# Recognition of a STAS/SEC14 domain-containing protein by a nanobody

The target is a STAS/SEC14 domain-containing protein from Desulfovibrionaceae.

Target sequence: MAYTQIFTSKNEYLLCITDGVVDDAETFIEWALKLVAKAREARRTRILVDNRTLRLDLSPLDIITFANFLEDQGTAKLGLRLAVLSNPHNPETSRLVETALVNRSASYRSFRSQQEAQEWLLGEPLLSE

Starting nanobody, numbered sequentially along the chain: QWQLVESGGGLVQAGGSLRLSCTASGFNFIIHNFGWYRQTAGNEREWVAFIPIVGPPKYADSVKGRFTISRDNAKNTVYLQMNSLKPEDTAVYYCAAGLGARPDGMNYWGQGTPVTVSS

Predicted structure:
């Protein structure tokens, strides 16, 4: 199944917007590796990932396969920090992905609020309002 | 059907250079790690160079500073630039691909391209 992935370099982070469907481990691995490649090319370590319109149609086995693959590649040691705006219609899948990655020492956290995501990503509170 | 096809081997005098190419098809190139290996008659296959998806290339001590591995994801091709060749570099060179992040995790193998370095 297909997805689109669009990157925009901001002052302090890289914005990644994903739309479409990811329905197996290999496709999700490809998604992650493209993100890593773009972050390294842009020399960014802080990434805001907007997956609010991305459908993750993944089994628990797909999620573990994905997380194990990334761990084997050593991606958690690249010093990347990802704040992810998750799809509100996929809350259980989003939590399983986060748990699997954090258990493997990834700096990865999902959020429903863009403001909270940016605050965590940058280590600074957003301006009031 | 997947394929790994090596090319660029041949006969070269010591001190010379060759560039080997390995073109992949039939599997997802971007999610694979690649390596070059070599084998002489009667010996085990020897690791030469490895280019992971994530991180810098790695080389066997015997080729460091002389060989350079690179990849071009747009052309589904991996290269081995071999400089300052020595007679002991004479071997059949194989390209390999795998999902593992280490040289010992290869799943796909090419048929090899012979390299002869004359003294």
């Amino acid at each position: 199944m297909a997805y689109t992935q669009i990157f925009t370099s901001k002052n302090e982070y890289l914005l990644c917007i994903t739309d479409g469907v990811v329905d197996d481990a290999e496709t999700f691995i490809e998604w992650a590796l493209k993100l890593v490649a773009k972050a390294r090319e842009a020399r960014r370590t802080r990434i805001l990932v907007d997956n609010r319109t991305l459908r993750l149609d993944l089994s628990p086995l797909d999620i573990i396969t994905f997380a194990n693959f990334l761990e084997d590649q050593g991606t958690a040691k690249l010093g990347l920090r990802l704040a992810v705006l998750s799809n509100p219609h996929n809350p259980e899948t989003s939590r399983l992905v986060e748990t699997a990655l954090v258990n493997r020492s990834a700096s990865y956290r999902s959020f429903r609020s863009q403001q909270e995501a940016q605050e965590w990503l940058l280590g600074e509170p957003l301006l009031s309002e | 059907q997947w394929q790994l096809v090596e090319s660029g081997g041949g006969l070269v005098q010591a001190g010379g250079s060759l560039r080997l190419s390995c073109t992949a098809s039939g599997f997802n190139f971007i999610i694979h790690n690649f390596g070059w290996y070599r084998q002489t008659a009667g010996n085990e296959r020897e690791w030469v160079a490895f280019i992971p998806i994530v991180g810098p290339p790695k080389y066997a001590d015997s080729v460091k500073g002389r060989f350079t591995i690179s990849r071009d994801n747009a052309k589904n091709t991996v290269y081995l630039q071999m400089n300052s060749l020595k007679p002991e570099d004479t071997a059949v060179y194989y390209c390999a691909a795998g999902l593992g992040a280490r040289p010992d995790g290869m799943n796909y193998w090419g048929q090899g391209t012979p390299v002869t370095v004359s003294s």

All structures and binding outcomes here are computed predictions, and none comes from an assay.

## The CDR loops and target L33, F69 and Q73

The model suggests that G55->L + A101->N raises the starting nanobody's affinity for the target. In CDR3, A101 uses its backbone to hydrogen-bond to target D72, whereas N101 bonds to the backbone of D72 and still rests against target Q73. In CDR2, L55 only grazes the target, while the backbone of neighboring V54 gains a hydrogen bond to target R40. Either change could be responsible, and both enter the working design.

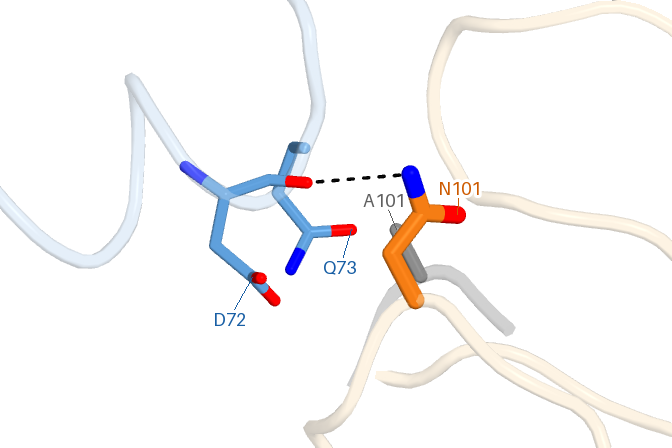
A101->N beside target D72 and Q73, with the old side chain gray, the new one orange and target residues blue. Only one of the repeated predictions is pictured each time, with dashes for its possible hydrogen bonds; a bond that most other predictions lack is treated as absent in the text.

The predicted effect of F34->M + I53->L on binding is favorable, and both changes are kept. Position 34 in CDR1 has no lasting target contact before or after, and L53 in CDR2 meets target L33, F69 and Q73, as isoleucine does. Elsewhere, L55 settles against target K77, while I31 loses target E30 and V54 loses target T75. A subtler fit may be involved, but the contacts offer no clear explanation.

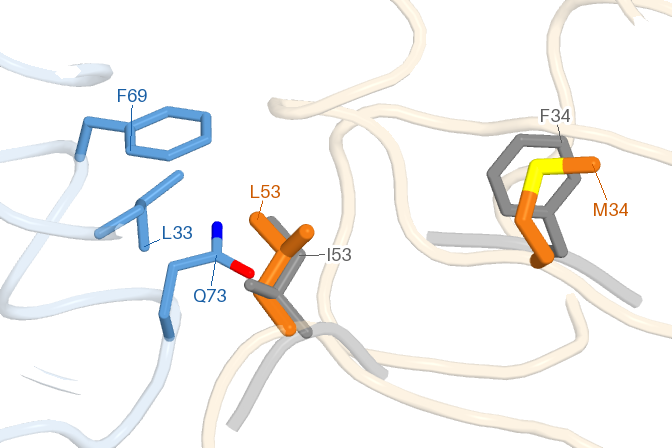
I53->L + F34->M, with target L33, F69 and Q73.

With I31->M + L99->V, predicted binding goes down, so the working design stands. In CDR1, M31 keeps target E26 and I29 but exchanges target L33 for F69. In CDR3, V99 retains the backbone hydrogen bond to target Q73 but loses leucine's contact with target F69, probably because valine is one carbon shorter.

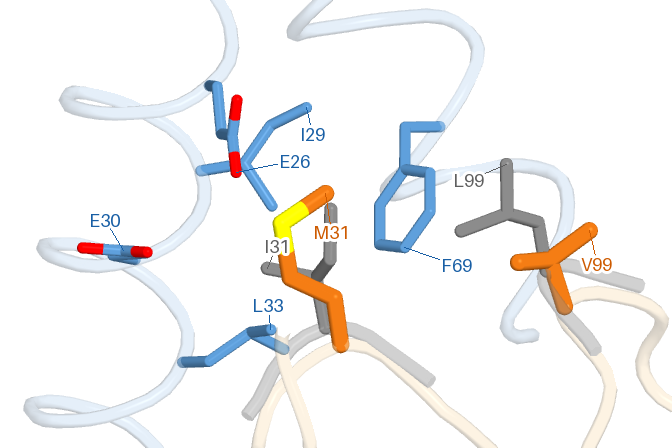
I31->M + L99->V, with target E26, I29, L33 and F69.

N33->P + G105->A greatly weakens modelled affinity and is set aside. N33 in CDR1 hydrogen-bonds to target Q73, which proline, lacking a polar side chain, only brushes. L99 and N101 also lose their bonds to Q73, and L99 leaves target F69. Since position 105 in CDR3 makes no lasting contact, proline is the likelier cause.

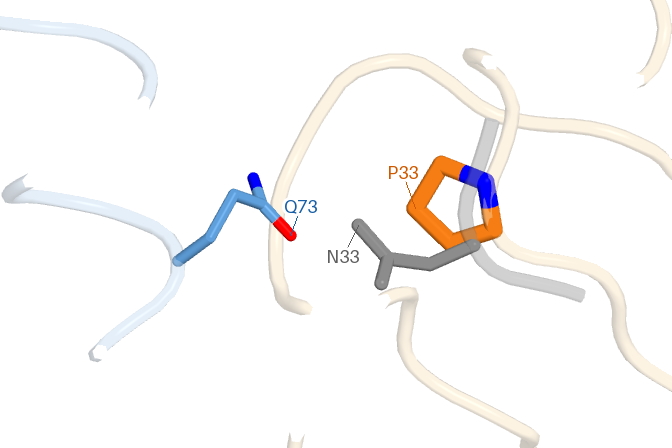
N33->P beside target Q73.

## CDR1 along target E26 to L33, and CDR3 at target F69

The I30->L + N107->D design is predicted to bind about as tightly as the working design, which stays in place. I30 in CDR1 lies against target E30, while leucine only skims target E30 and L33. Position 107 in CDR3 has no steady partner in either form. Both positions seem to tolerate these modest changes.

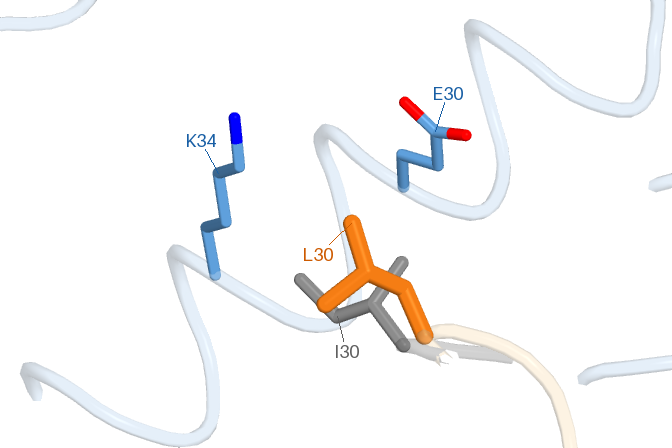
I30->L beside target E30 and K34.

The model suggests that I31->M + L99->Y leaves affinity far lower, and the pair is dropped. M31 again trades target L33 for F69, and N28 in CDR1 loses its hydrogen bond to target E30. Y99 keeps leucine's contacts with target F69 and Q73, yet fares worse than valine does alongside the same M31. Its larger, more rigid side chain may fit poorly even while touching the same partners.

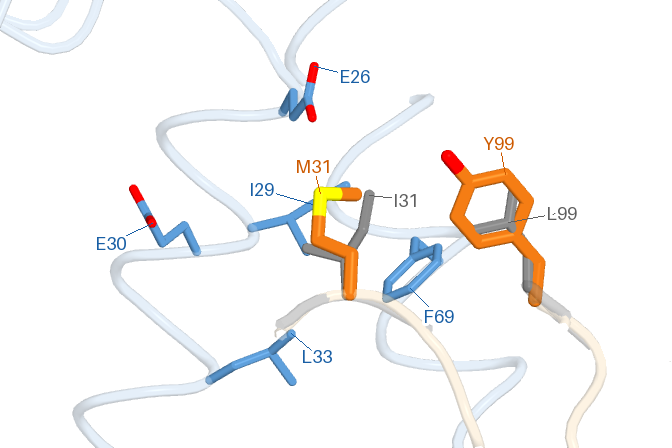
I31->M + L99->Y, with target E26, I29, L33 and F69.

## Binder position 53 and the CDR3 contacts at target D72 and Q73

The computed effect of L53->F + L99->A on binding is severely detrimental, and neither change is kept. No reliable bound arrangement emerges, so the new contacts are unknown. Both leucines lie against target F69 in the working design, and enlarging one while shortening the other plausibly spoils that nonpolar fit.

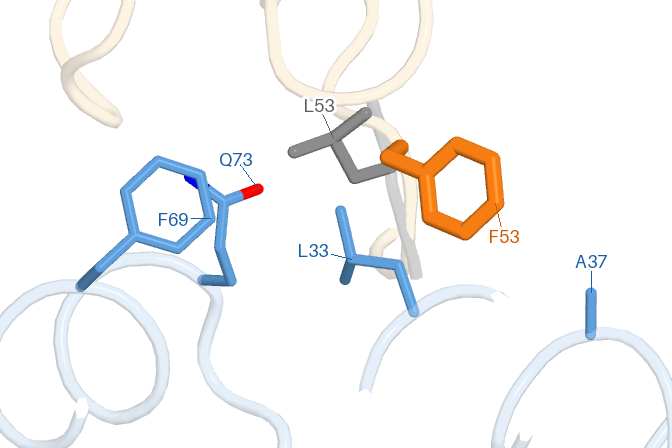
L53->F, with target L33, A37, F69 and Q73.

With L53->F + N101->G, expected binding falls sharply, and the working design is unchanged. F53 touches target L33 and A37, giving up leucine's contacts with target F69 and Q73. G101 makes a backbone hydrogen bond to target D72 but lacks asparagine's hold on Q73. Both changes withdraw from Q73, and their costs cannot be separated.

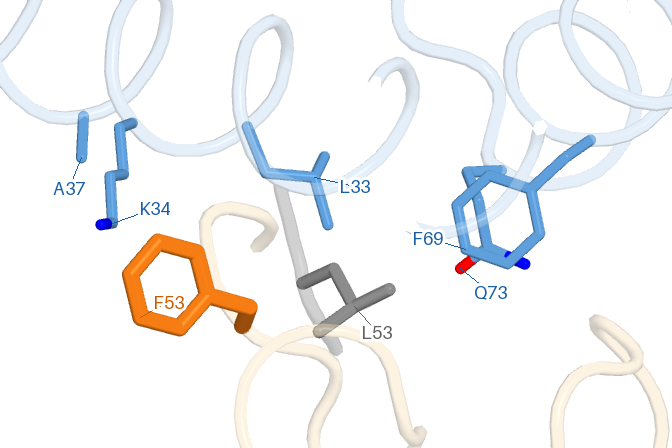
L53->F among target L33, K34, A37, F69 and Q73.

N28->S + L99->N strongly reduces predicted affinity and is discarded. N28 hydrogen-bonds to target E26 and E30, but the shorter serine reaches only E30. N99 keeps the backbone bond to target Q73 while losing target F69, and N101 lets go of Q73. Asparagine resembles leucine in size, but its polar amide is probably a poor partner for the phenyl ring.

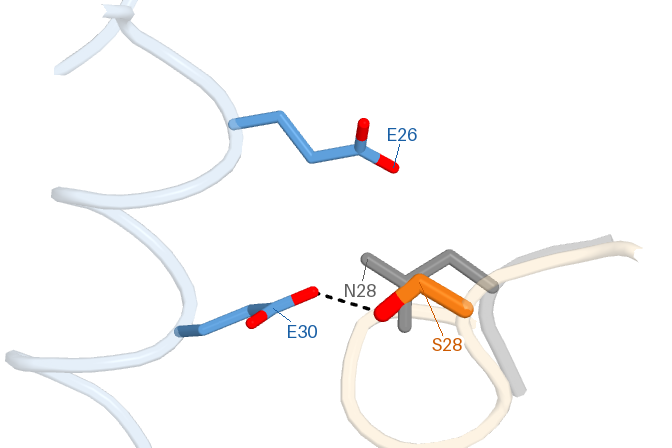
N28->S beside target E26 and E30.

The G100->R design is predicted to bind more tightly than the working design, and replaces it. Glycine at this CDR3 position has no steady target contact, whereas arginine forms a salt bridge with target D72. Next door, N101 adds a backbone hydrogen bond and close packing with D72, and V54 regains target T75. The gain belongs to this single change, and the charge pair probably helps seat the loop against the helix.

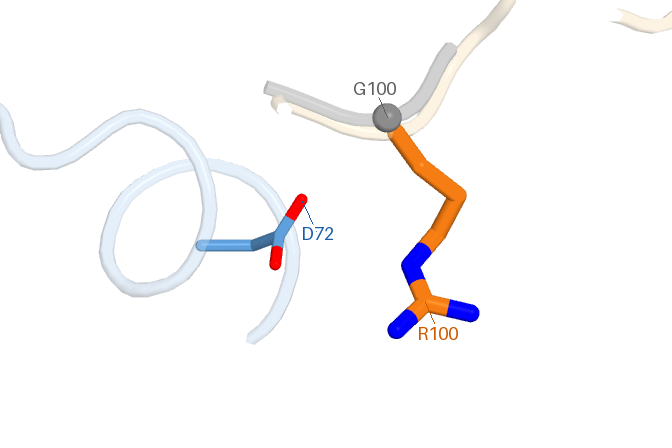
G100->R beside target D72.

The model suggests that N33->P + L53->W leaves affinity far lower, so the pair is not adopted. The nanobody cannot be placed on the target with confidence. Proline removes the amide that bonds to target Q73, and tryptophan may be too bulky for leucine's place between target L33 and F69.

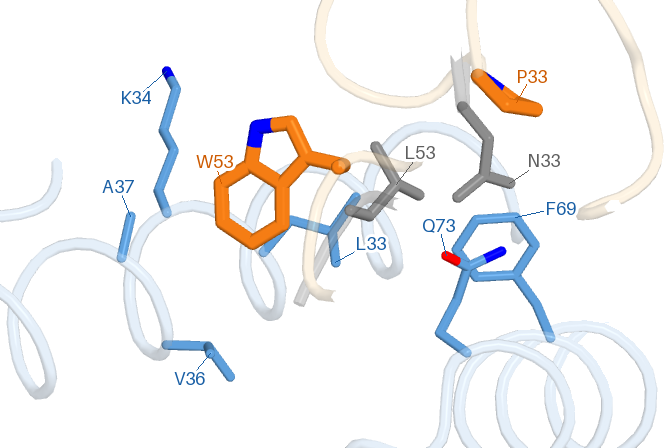
L53->W + N33->P, with target L33, V36, A37, F69 and Q73.

## CDR2 at target V36, R40 and L78

The modelled effect of I31->Y + V54->Q on binding is strongly unfavorable, and both changes are left behind. In the working design, I31 lies along target E26, I29 and L33, and V54 nestles among target V36, Q73, T75 and L78. The new design yields no dependable structure, so crowding by tyrosine and a polar mismatch from glutamine remain conjectures.

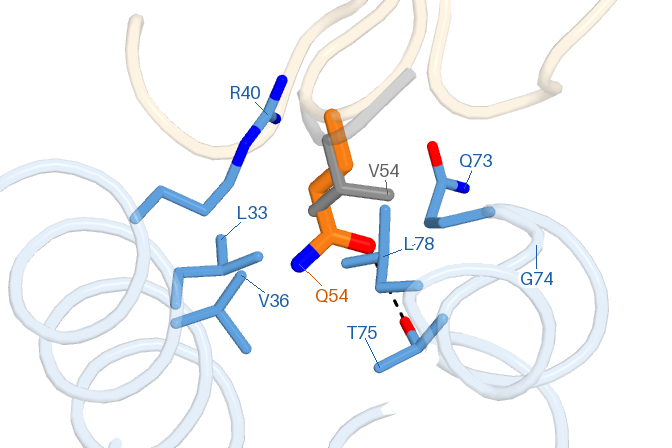
V54->Q, with target V36, R40, Q73, T75 and L78.

With V54->S, predicted binding drops steeply, and valine stays. Serine makes only glancing contact with target L33, Q73, T75 and L78, and no longer meets target V36. This design isolates position 54, and suggests that valine's branched hydrocarbon fills a largely nonpolar space that a small hydroxyl side chain cannot.

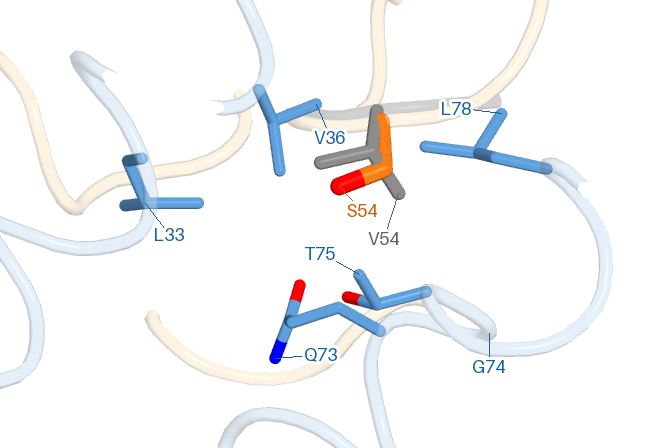
V54->S, with target L33, V36, Q73, T75 and L78.

P56->E leaves computed affinity about as it is, and is not carried forward. Proline at this CDR2 position has no steady partner, while glutamate forms a salt bridge with target R40. The cost of drawing charges out of water, or of losing proline's rigidity, may offset the attraction, and N101 also loses its packing with target D72. A new salt bridge does not guarantee a gain.

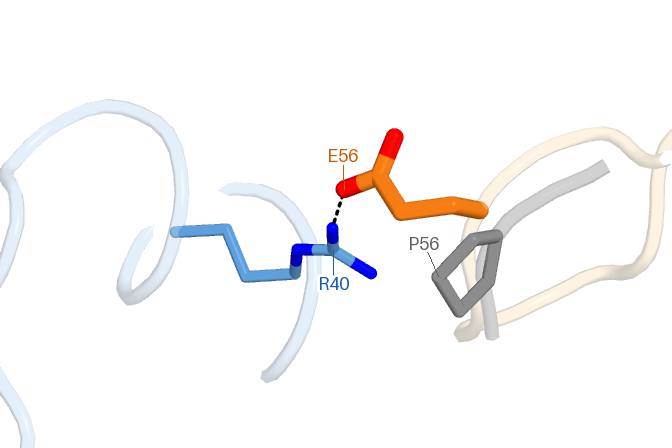
P56->E beside target R40.

## The polar contacts of CDR1 and CDR3

The N33->Q + N101->K design is expected to bind far less tightly than the working design, which is retained. Glutamine carries asparagine's amide one carbon farther out, yet scarcely meets target Q73. K101 lies against target F69 instead of bonding to the backbone of target D72 and Q73. The L99 hydrogen bond and R100 salt bridge also disappear, suggesting that these polar contacts depend on one another.

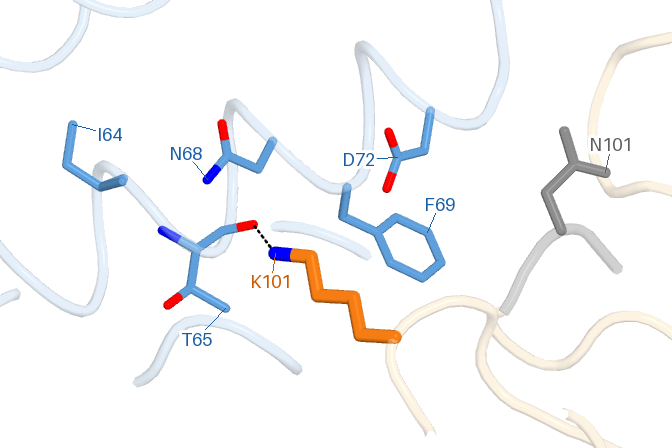
N101->K, with the old binder laid onto the new pose, near target T65, N68, F69 and D72.

The model suggests that I31->L + R100->S lowers affinity, and neither change is taken up. L31 keeps target E26 and I29 but misses target L33. S100 cannot form the salt bridge to target D72, N101 loses its hydrogen bonds to that residue, and V54 leaves target T75. This largely reverses the contacts gained with arginine, although L31 may share the cost.

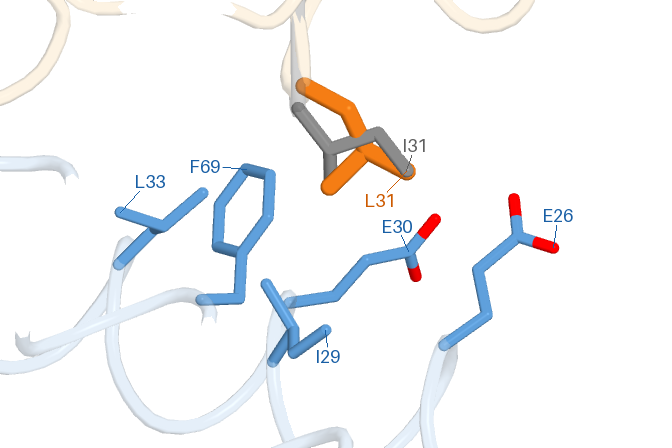
I31->L, with target E26, I29, E30, L33 and F69.

The predicted effect of N28->E + V54->E on binding is highly detrimental, and the pair is rejected. With no trustworthy complex to inspect, the reasons are inferred. E28 would bring negative charge close to target E26 and E30, and E54 would place a carboxylate against nonpolar target V36 and L78.

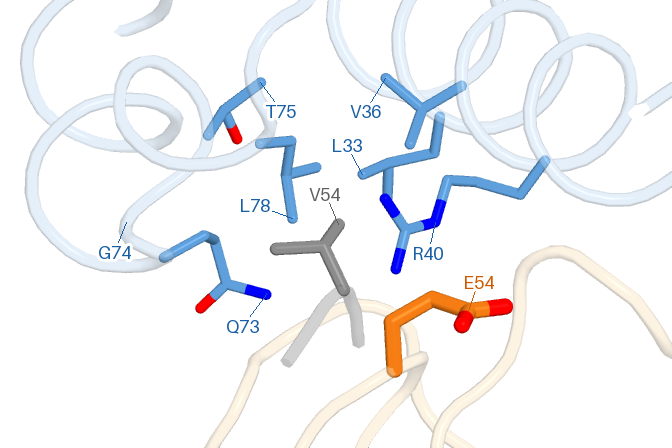
V54->E, with target V36, R40, Q73, T75 and L78.

With N33->F, modelled binding falls a long way, and asparagine remains. The change alone is enough to leave the binding arrangement uncertain. A phenyl ring cannot replace the hydrogen bond to target Q73, and its bulk may also crowd the surrounding loops.

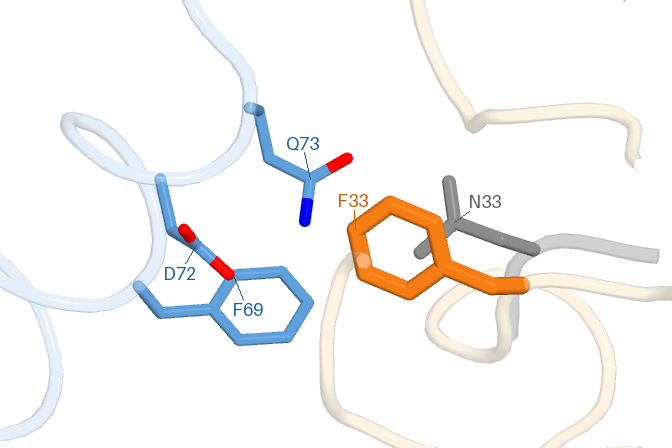
N33->F, with target F69, D72 and Q73.

## The interface as a whole

The best design overall carries F34->M + I53->L + G55->L + G100->R + A101->N. It is predicted to bind far better than the starting nanobody, and its interface is modelled with confidence.

Final sequence: QWQLVESGGGLVQAGGSLRLSCTASGFNFIIHNMGWYRQTAGNEREWVAFIPLVLPPKYADSVKGRFTISRDNAKNTVYLQMNSLKPEDTAVYYCAAGLRNRPDGMNYWGQGTPVTVSS

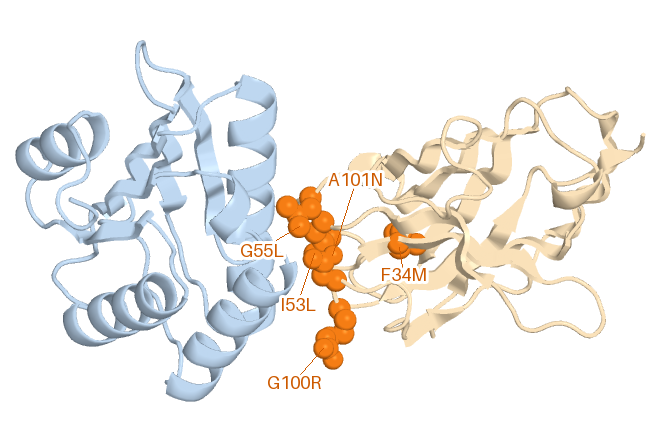
The whole final complex, with the target pale blue, the binder pale orange and side chains that differ from the start as orange spheres.

The predictions favor branched aliphatic side chains against the nonpolar faces of the target's helices: I31 on target I29 and L33, L53 and L99 on target F69, and V54 by target V36 and L78. Beside these, they favor short amides, with N28 at target E26, N33 at target Q73 and N101 at the backbone of target D72 and Q73, plus a positively charged R100 opposite D72. The evidence is most direct for binder positions 33, 54 and 100, each changed alone, while the other preferences rest on paired changes. Binder positions 30, 56 and 107 tolerate the changes tried, without predicted benefit.

The predictions disfavor aromatic rings at binder positions 31, 33, 53 and 99, polar or charged residues at 54, smaller or polar residues at 99, and every tested replacement of N33.